Mutating a nanobody against the signal recognition particle 19 kDa protein

The surface this nanobody covers takes in the end of a helix, the loop that follows it, and nearby stretches of strand and loop. It belongs to the signal recognition particle 19 kDa protein from Methanomicrobiales. All structures and effects described here come from computation, not from experiment.

The target sequence: MEKGECILYPCYFNAALSRAEGRRVPRNIAAKGPNANDVERALRRLGIACQAEEHHHPAHWARHEGRIIATYTGKKEALIKKVARAIEVRK

The starting nanobody: QVQLVESGGGLVQPGGRLRLSCAASGFTFDEYGMQWYRQSPGTERELVAAIGYEGIPSDYGDSVKGRFTISRDNAKTTVYLEMNSLKPEDTATYYCSAFDRRGRYWGRGTQVTVSS

The predicted pose of the binder on its target:
């Protein structure tokens, strides 16, 4: 049974964070200070249906960033990498 | 207002082929990702395929990988689902979908029946 929902937090993609702080991609494909809108925009670019929620990341610093629920049937780690590559890089 | 109209469904034997089309209007088509879903009686609607607005497929359901191909033609504001090697378990109503911040839009669906 493949439900196809993945929860994504902006911290997964944040180049300024260590992996212990929540980053889940290598820094060379991470973004500077990504927010929920950046993640949502990347998912729309990929054609992946999603909904933003005003939920705190459980780990503190991101308590007002929200999270994104994405419809995806593959592995979450693969989606995270696709999203990282689709995020517009901030300088 | 958003309109999505599916066509191309029908009755086909196992191993057969069908091409579904979804004509879209009422929004800026080349700025939206598009999806195909399907639903059989007694089941939840499930994702079949997704495609980004640049024309690159981004997801296929595990049961259709290698057999179905999603594509789009932005000049015709149409998304397609090419279905090959059809099986009885592909029998379902197929829905075209577009998604934005306000929610998801659905077509009325087109029936695909795969039977001997």
């Amino acid at each position: 049974m493949e439900k196809g929902e993945c929860i994504l937090y902006p911290c997964y993609f944040n180049a300024a964070l260590s992996r212990a702080e929540g980053r889940r991609v290598p820094r060379n494909i991470a973004a500077k200070g990504p927010n929920a809108n950046d993640v949502e925009r990347a998912l729309r670019r990929l054609g992946i249906a999603c909904q933003a929620e005003e939920h705190h990341h459980p780990a503190h610093w991101a308590r007002h960033e929200g999270r994104i629920i994405a419809t995806y049937t593959g592995k979450k780690e693969a989606l995270i990498k696709k999203v990282a590559r689709a995020i517009e890089v901030r300088k | 207002q958003v309109q999505l109209v599916e066509s191309g469904g029908g009755l086909v034997q196992p191993g057969g082929r069908l091409r579904l089309s979804c004509a879209a209007s009422g929004f800026t088509f080349d700025e939206y990702g598009m999806q195909w879903y399907r639903q059989s009686p007694g089941t939840e609607r499930e994702l079949v395929a997704a495609i980004g607005y640049e024309g690159i497929p981004s997801d296929y359901g595990d049961s259709v990988k290698g057999r179905f191909t999603i594509s789009r033609d932005n000049a015709k504001t149409t998304v397609y689902l090419e279905m090959n090697s059809l099986k009885p378990e592909d029998t379902a109503t197929y829905y075209c979908s577009a998604f934005d911040r306000r929610g998801r839009y659905w077509g009325r669906g087109t029936q695909v029946t795969v039977s001997s």

Numbering is sequential along each chain, with no antibody scheme. Mutations are always in the nanobody, and each variant is built on and compared with the current lead, the best design so far.

Is I56D predicted to weaken binding? I56 sits in CDR2 and has no lasting contact with the target. Result: No, it is predicted to strengthen it, and the variant becomes the current lead. The aspartate makes no lasting contact either, so direct interactions do not explain the gain.

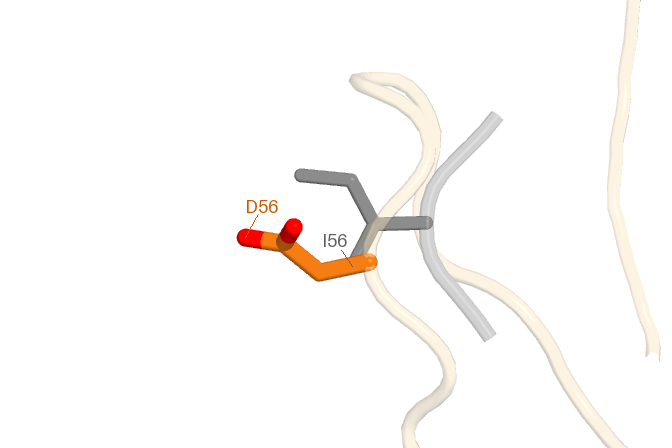
I56D, with no target residue near enough to draw; close-ups show old side chains in gray, new ones in orange and target residues in blue. Dashes in these pictures mark polar contacts in a single prediction; the discussion ignores those that don't recur across predictions.

Does E31D/R101S reduce the modelled affinity? E31 in CDR1 grazes the target's R45, and R101 in CDR3 grazes its R44. Result: No, modelled affinity stays about the same, and the lead is unchanged. Both replacements touch those arginines just as lightly, which suggests little is at stake in these contacts here.

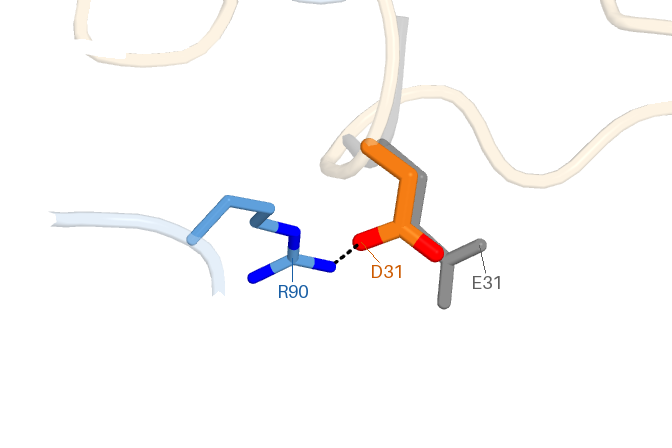
E31D, with the target's R90.

Would I51F/G52Y/D59Y be preferred over the current lead? In CDR2, I51 brushes the target's L46 and G47, and G52 its R45 and L46. D59 rests against the target's Y72 and T73 and hydrogen bonds to T73. Result: No, the lead is predicted to bind far better. The variant cannot be placed reliably on the target. Crowding at 52 or lost hydrogen bonds at 59 are plausible causes, but the mutations cannot be separated.

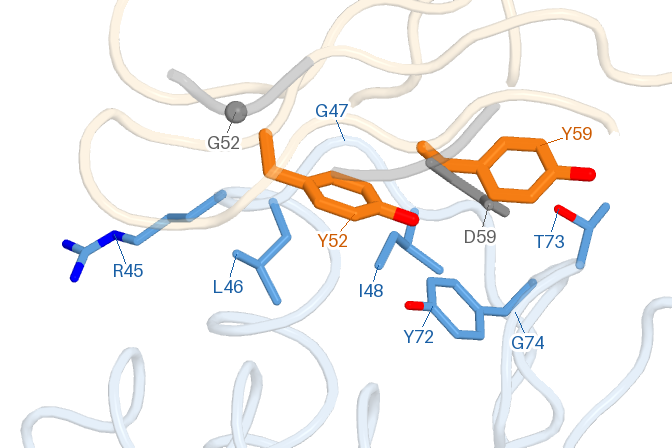
D59Y and G52Y laid onto the lead's pose, with target residues R45 to I48 and Y72 to G74.

Is the interaction likely to be reinforced by Y53Q? Y53 in CDR2 lies against the target's R45, and their backbones share a hydrogen bond. Result: No, it is predicted to be undermined, and the binding position becomes uncertain. Glutamine could in principle keep the backbone bond, so its flexible, polar side chain may be a poorer partner for the arginine.

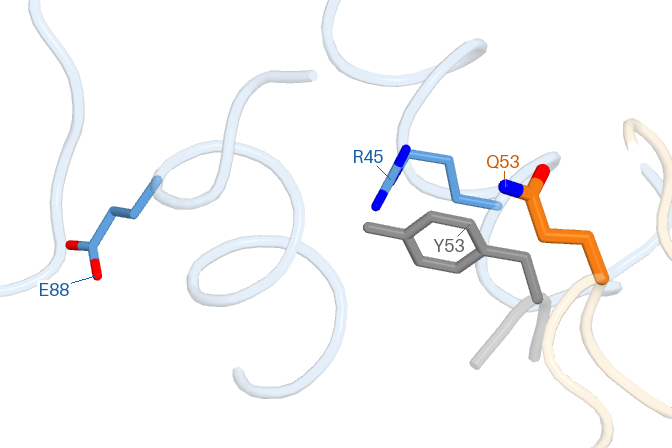
Y53Q, with the target's R45 and E88.

Does Y53T/F99Q/R101S weaken predicted binding? Y53 holds the target's R45 as before. In CDR3, F99 leans on the target's R44, A49 and C50, while R101 skims R44. Result: No, predicted binding is stronger, and this is the new lead. T53 keeps both the backbone bond and the packing with R45, and S101 still skims R44. Q99 trades the ring's packing for a hydrogen bond to the backbone of the target's C50. That bond may help, as may removing a positive charge near R44, but no mutation can take the credit alone.

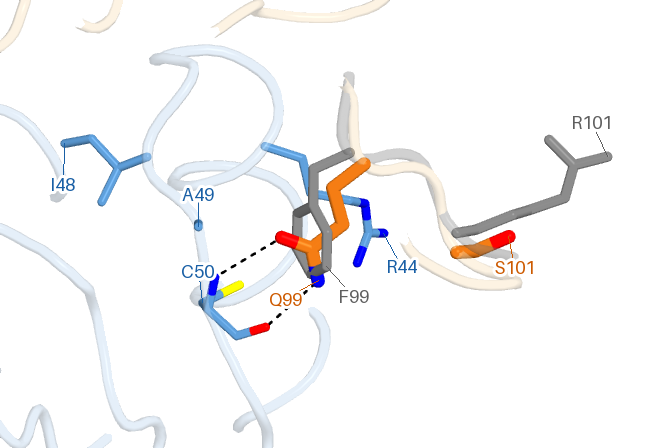
F99Q and R101S, with the target's R44, I48, A49 and C50.

Is E31Y expected to reduce affinity? In the current lead, E31 has no persistent target contact. Result: Yes, predicted affinity falls. The tyrosine only grazes the target's R45, so contacts explain little. Giving up a negative charge near that arginine may be the cost.

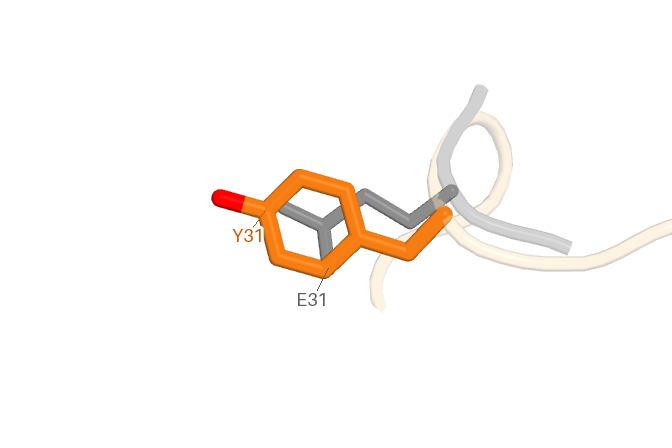
E31Y, with no target residue near enough to draw.

Would I51S/S58P/S101A be favored for engaging the target? I51 lightly touches the target's L46 and G47, and S101 its R44. S58 in CDR2 hydrogen bonds to the backbone of the target's L46 and sits against I48. Result: No, the lead is predicted to bind much better, and the variant has no dependable placement. Proline cannot donate a hydrogen bond and restricts the backbone, which makes it a suspect, though the other mutations may contribute.

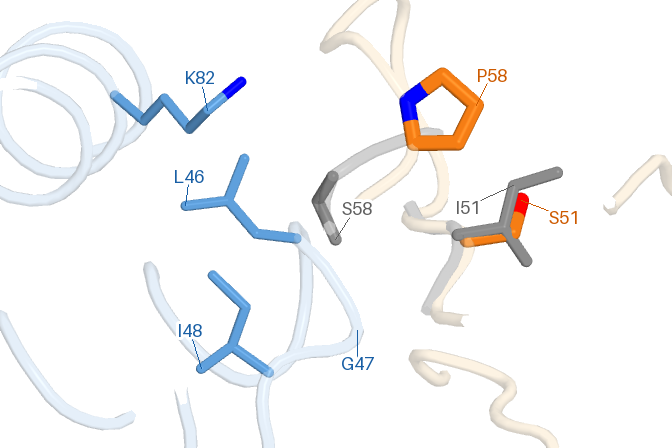
S58P and I51S laid onto the lead's pose, with the target's L46, G47, I48 and K82.

Is D59G likely to reinforce the interaction? D59 nestles against the target's Y72 and T73, hydrogen bonding to both the backbone and side chain of T73. Result: No, it is predicted to undermine it severely. Glycine keeps no lasting contact with the target. Since this mutation comes alone, it points to the aspartate side chain as an anchor.

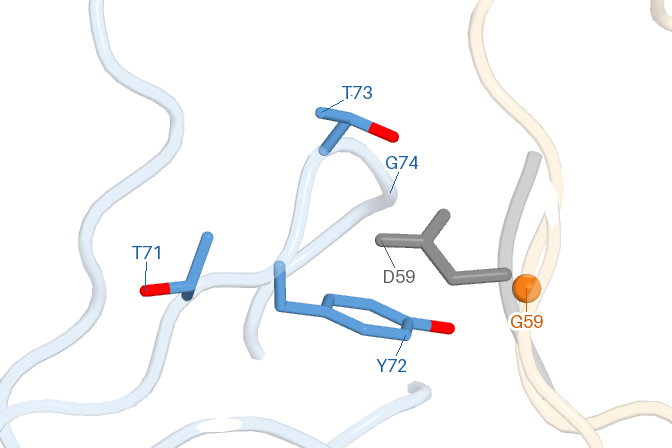
D59G, with target residues T71 to G74.

Is G33N predicted to weaken binding? G33 in CDR1 forms a backbone hydrogen bond with the backbone of the target's R44. Result: Yes, predicted binding is far weaker, and no convincing binding position emerges. The chains probably approach too closely here to leave room for a side chain.

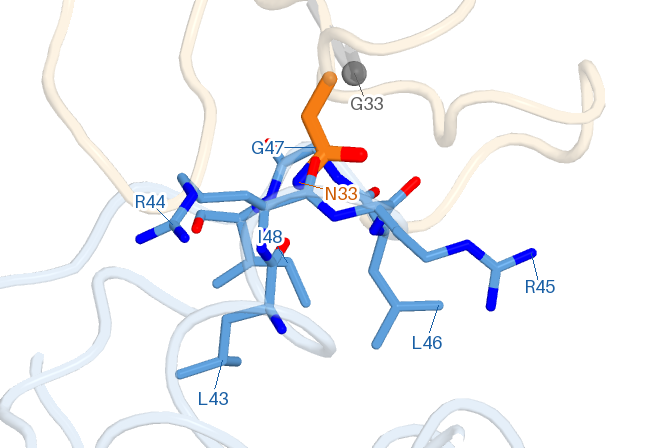
G33N laid onto the lead's pose, with target residues L43 to I48.

Does F29S/T53Y lower the computed affinity? F29 in CDR1 has no regular target contact, while T53 lies against the target's R45 and bonds to its backbone. Result: No, it raises the computed affinity, and the variant takes over as lead. S29 stays out of contact, and the restored Y53 keeps the threonine's interactions. The gains appear nearby: the nanobody's E31 and E54 now press against R45, with E31 forming a salt bridge. The loops may settle better around the arginine, though either mutation could be responsible.

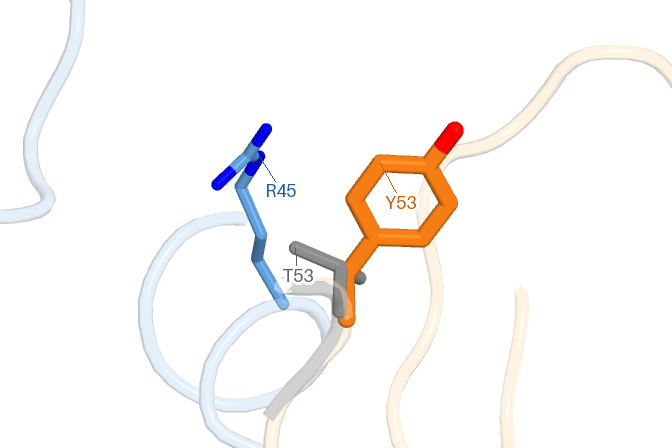
T53Y, with the target's R45.

Would G52I/Y53S be preferred over the current lead? G52 and Y53 make backbone hydrogen bonds to the target's L46 and R45 respectively, and Y53 also lies against R45. Result: No, the lead is predicted to bind far better. The variant's position on the target is unresolved. A branched side chain at 52 may push the backbones apart, while serine offers R45 little surface.

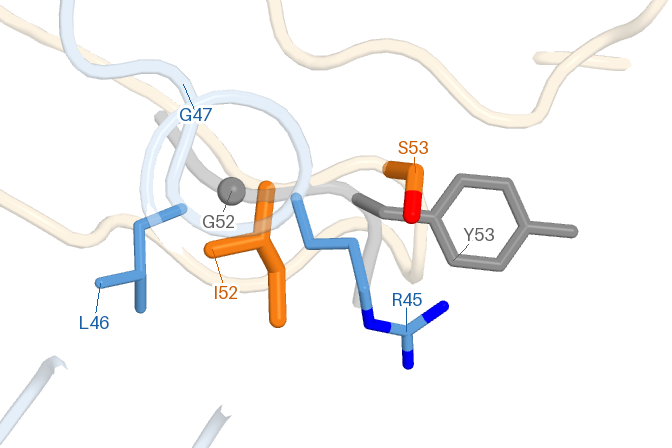
G52I and Y53S, with the target's R45, L46 and G47.

Is the interaction likely to be reinforced by G52T/S58I/D59Q? G52 and S58 hydrogen bond to the backbone of the target's L46, S58 also touches I48, and D59 holds Y72 and T73. Result: No, it is predicted to be undermined. T52 and I58 rest against L46 without those hydrogen bonds, and I58 also meets the target's I48 and K82. Q59 lies against Y72 and bonds to the backbones of T71 and T73. Elsewhere, the nanobody's L47 leaves the target's T71, and its E54 loses packing and a salt bridge with R45. The new contacts apparently cannot repay these losses.

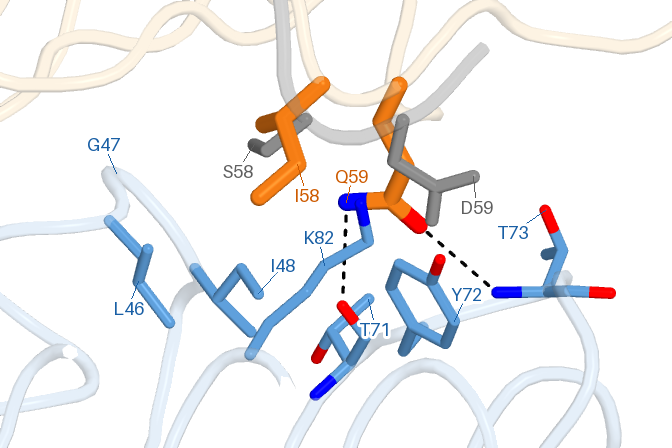
D59Q and S58I, with target residues L46 to I48, T71 to T73 and K82.

Does D100Y weaken modelled binding? D100 in CDR3 just reaches the target's R44. Result: Yes, modelled binding is weaker. The tyrosine touches R44 no more firmly, and the nanobody's E54 loses its packing and salt bridge with R45. Losing an acid near these arginines may matter, as may a small shift across the interface.

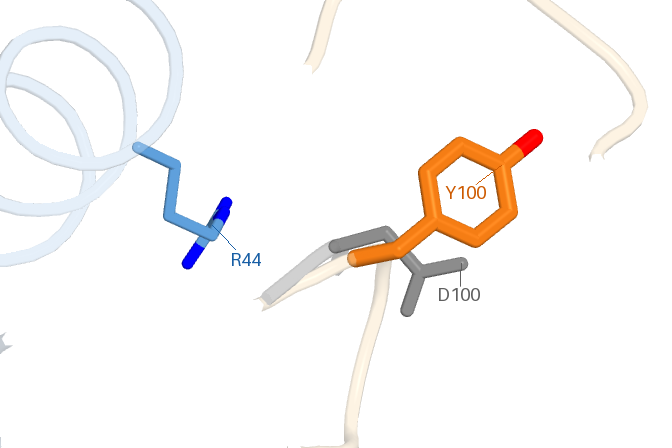
D100Y, with the target's R44.

Is I51F/Q99H/S101K expected to reduce affinity? I51 brushes the target's L46 and G47. Q99 lies against its R44 and bonds to its C50 backbone, and S101 skims R44. Result: Yes, predicted affinity drops sharply, and the variant finds no reliable placement. Lysine returns a positive charge near R44, histidine may miss the C50 bond, and phenylalanine may crowd CDR2. Their separate effects are unknown.

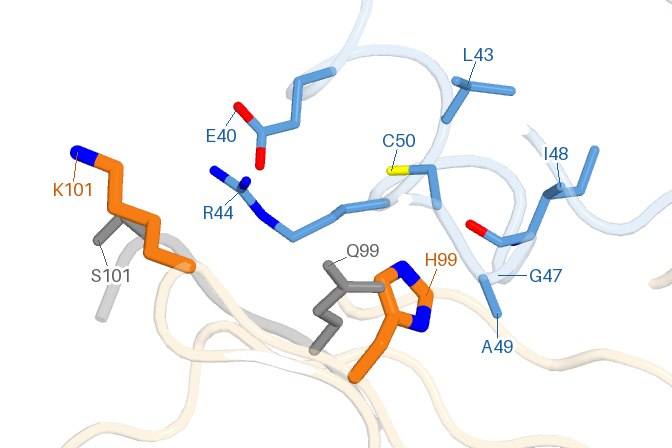
Q99H and S101K, with the target's E40, L43, R44 and G47 to C50.

Would G33S be favored over the current lead? G33 still bonds backbone to backbone with the target's R44. Result: No, the lead is predicted to bind much better. S33 presses against the target's R44 and G47 but lacks that bond. The nanobody's E31 and Y53 pick up backbone bonds to R44, and Y53 also leans on it, while E31 loses its hold on R45 and Q35 its packing with G47. Even a small side chain seems to shift the fit.

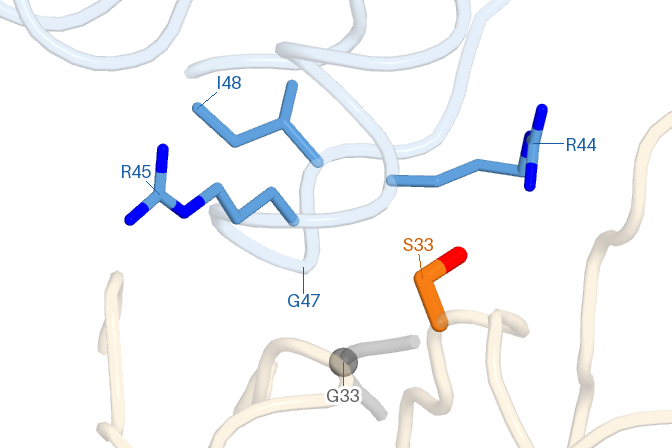
G33S, with the target's R44, R45, G47 and I48.

Is G52D/Y53D likely to reinforce the interaction? These positions pair with the backbones of the target's L46 and R45, with the Y53 ring alongside R45. Result: No, it is predicted to undermine it badly, leaving no trustworthy binding position. Acids might seem suited to an arginine, but any attraction probably cannot offset crowding at 52, the loss of the ring, or both.

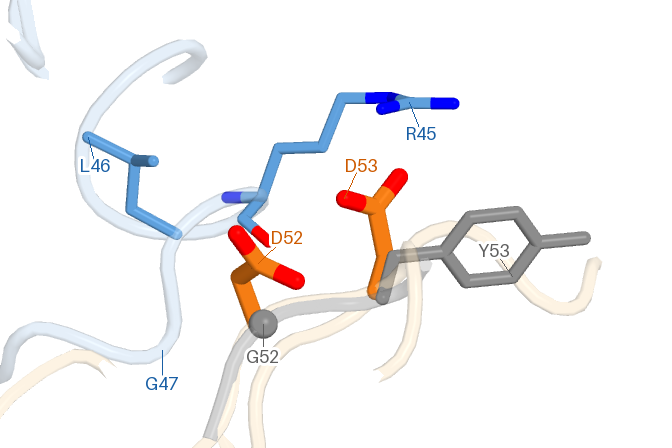
G52D and Y53D laid onto the lead's pose, with the target's R45, L46 and G47.

The best design overall is the lead that emerges from F29S/T53Y. Relative to the start it carries F29S/I56D/F99Q/R101S, with tyrosine back at 53. It is predicted to bind far better than the starting nanobody, with moderate confidence in the modelled interface.

The final sequence: QVQLVESGGGLVQPGGRLRLSCAASGFTSDEYGMQWYRQSPGTERELVAAIGYEGDPSDYGDSVKGRFTISRDNAKTTVYLEMNSLKPEDTATYYCSAQDSRGRYWGRGTQVTVSS

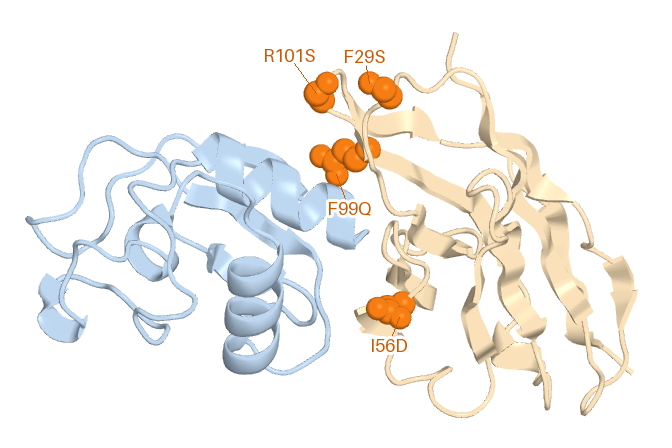
The final complex, with the target in pale blue, the nanobody in pale orange and side chains that differ from the start as orange spheres.

The predictions favor a binder that fits closely against the target's backbone from R44 to C50. The nanobody's G33, Y53 and G52 pair with the backbones of R44, R45 and L46, while its Q35, S58 and Q99 hydrogen bond to those of G47, L46 and C50. Glycine is favored at 33, and probably at 52, although 52 only ever changes alongside other positions. A small hydrogen bond donor appears to suit 58, and glutamine suits 99.

Around the target's R45, the predictions favor acids at the nanobody's 31 and 54, with tyrosine at 53, where threonine is also tolerated. At the target's T73 they favor aspartate at 59, backed by a backbone bond from the nanobody's Y60. Aspartate is also preferred at 56, for reasons the contacts do not reveal. The things to avoid are side chains in place of the two interface glycines, aromatic rings in place of the acids at 31 and 100, loss of the aspartate at 59 and, more tentatively, positive charge near the target's R44.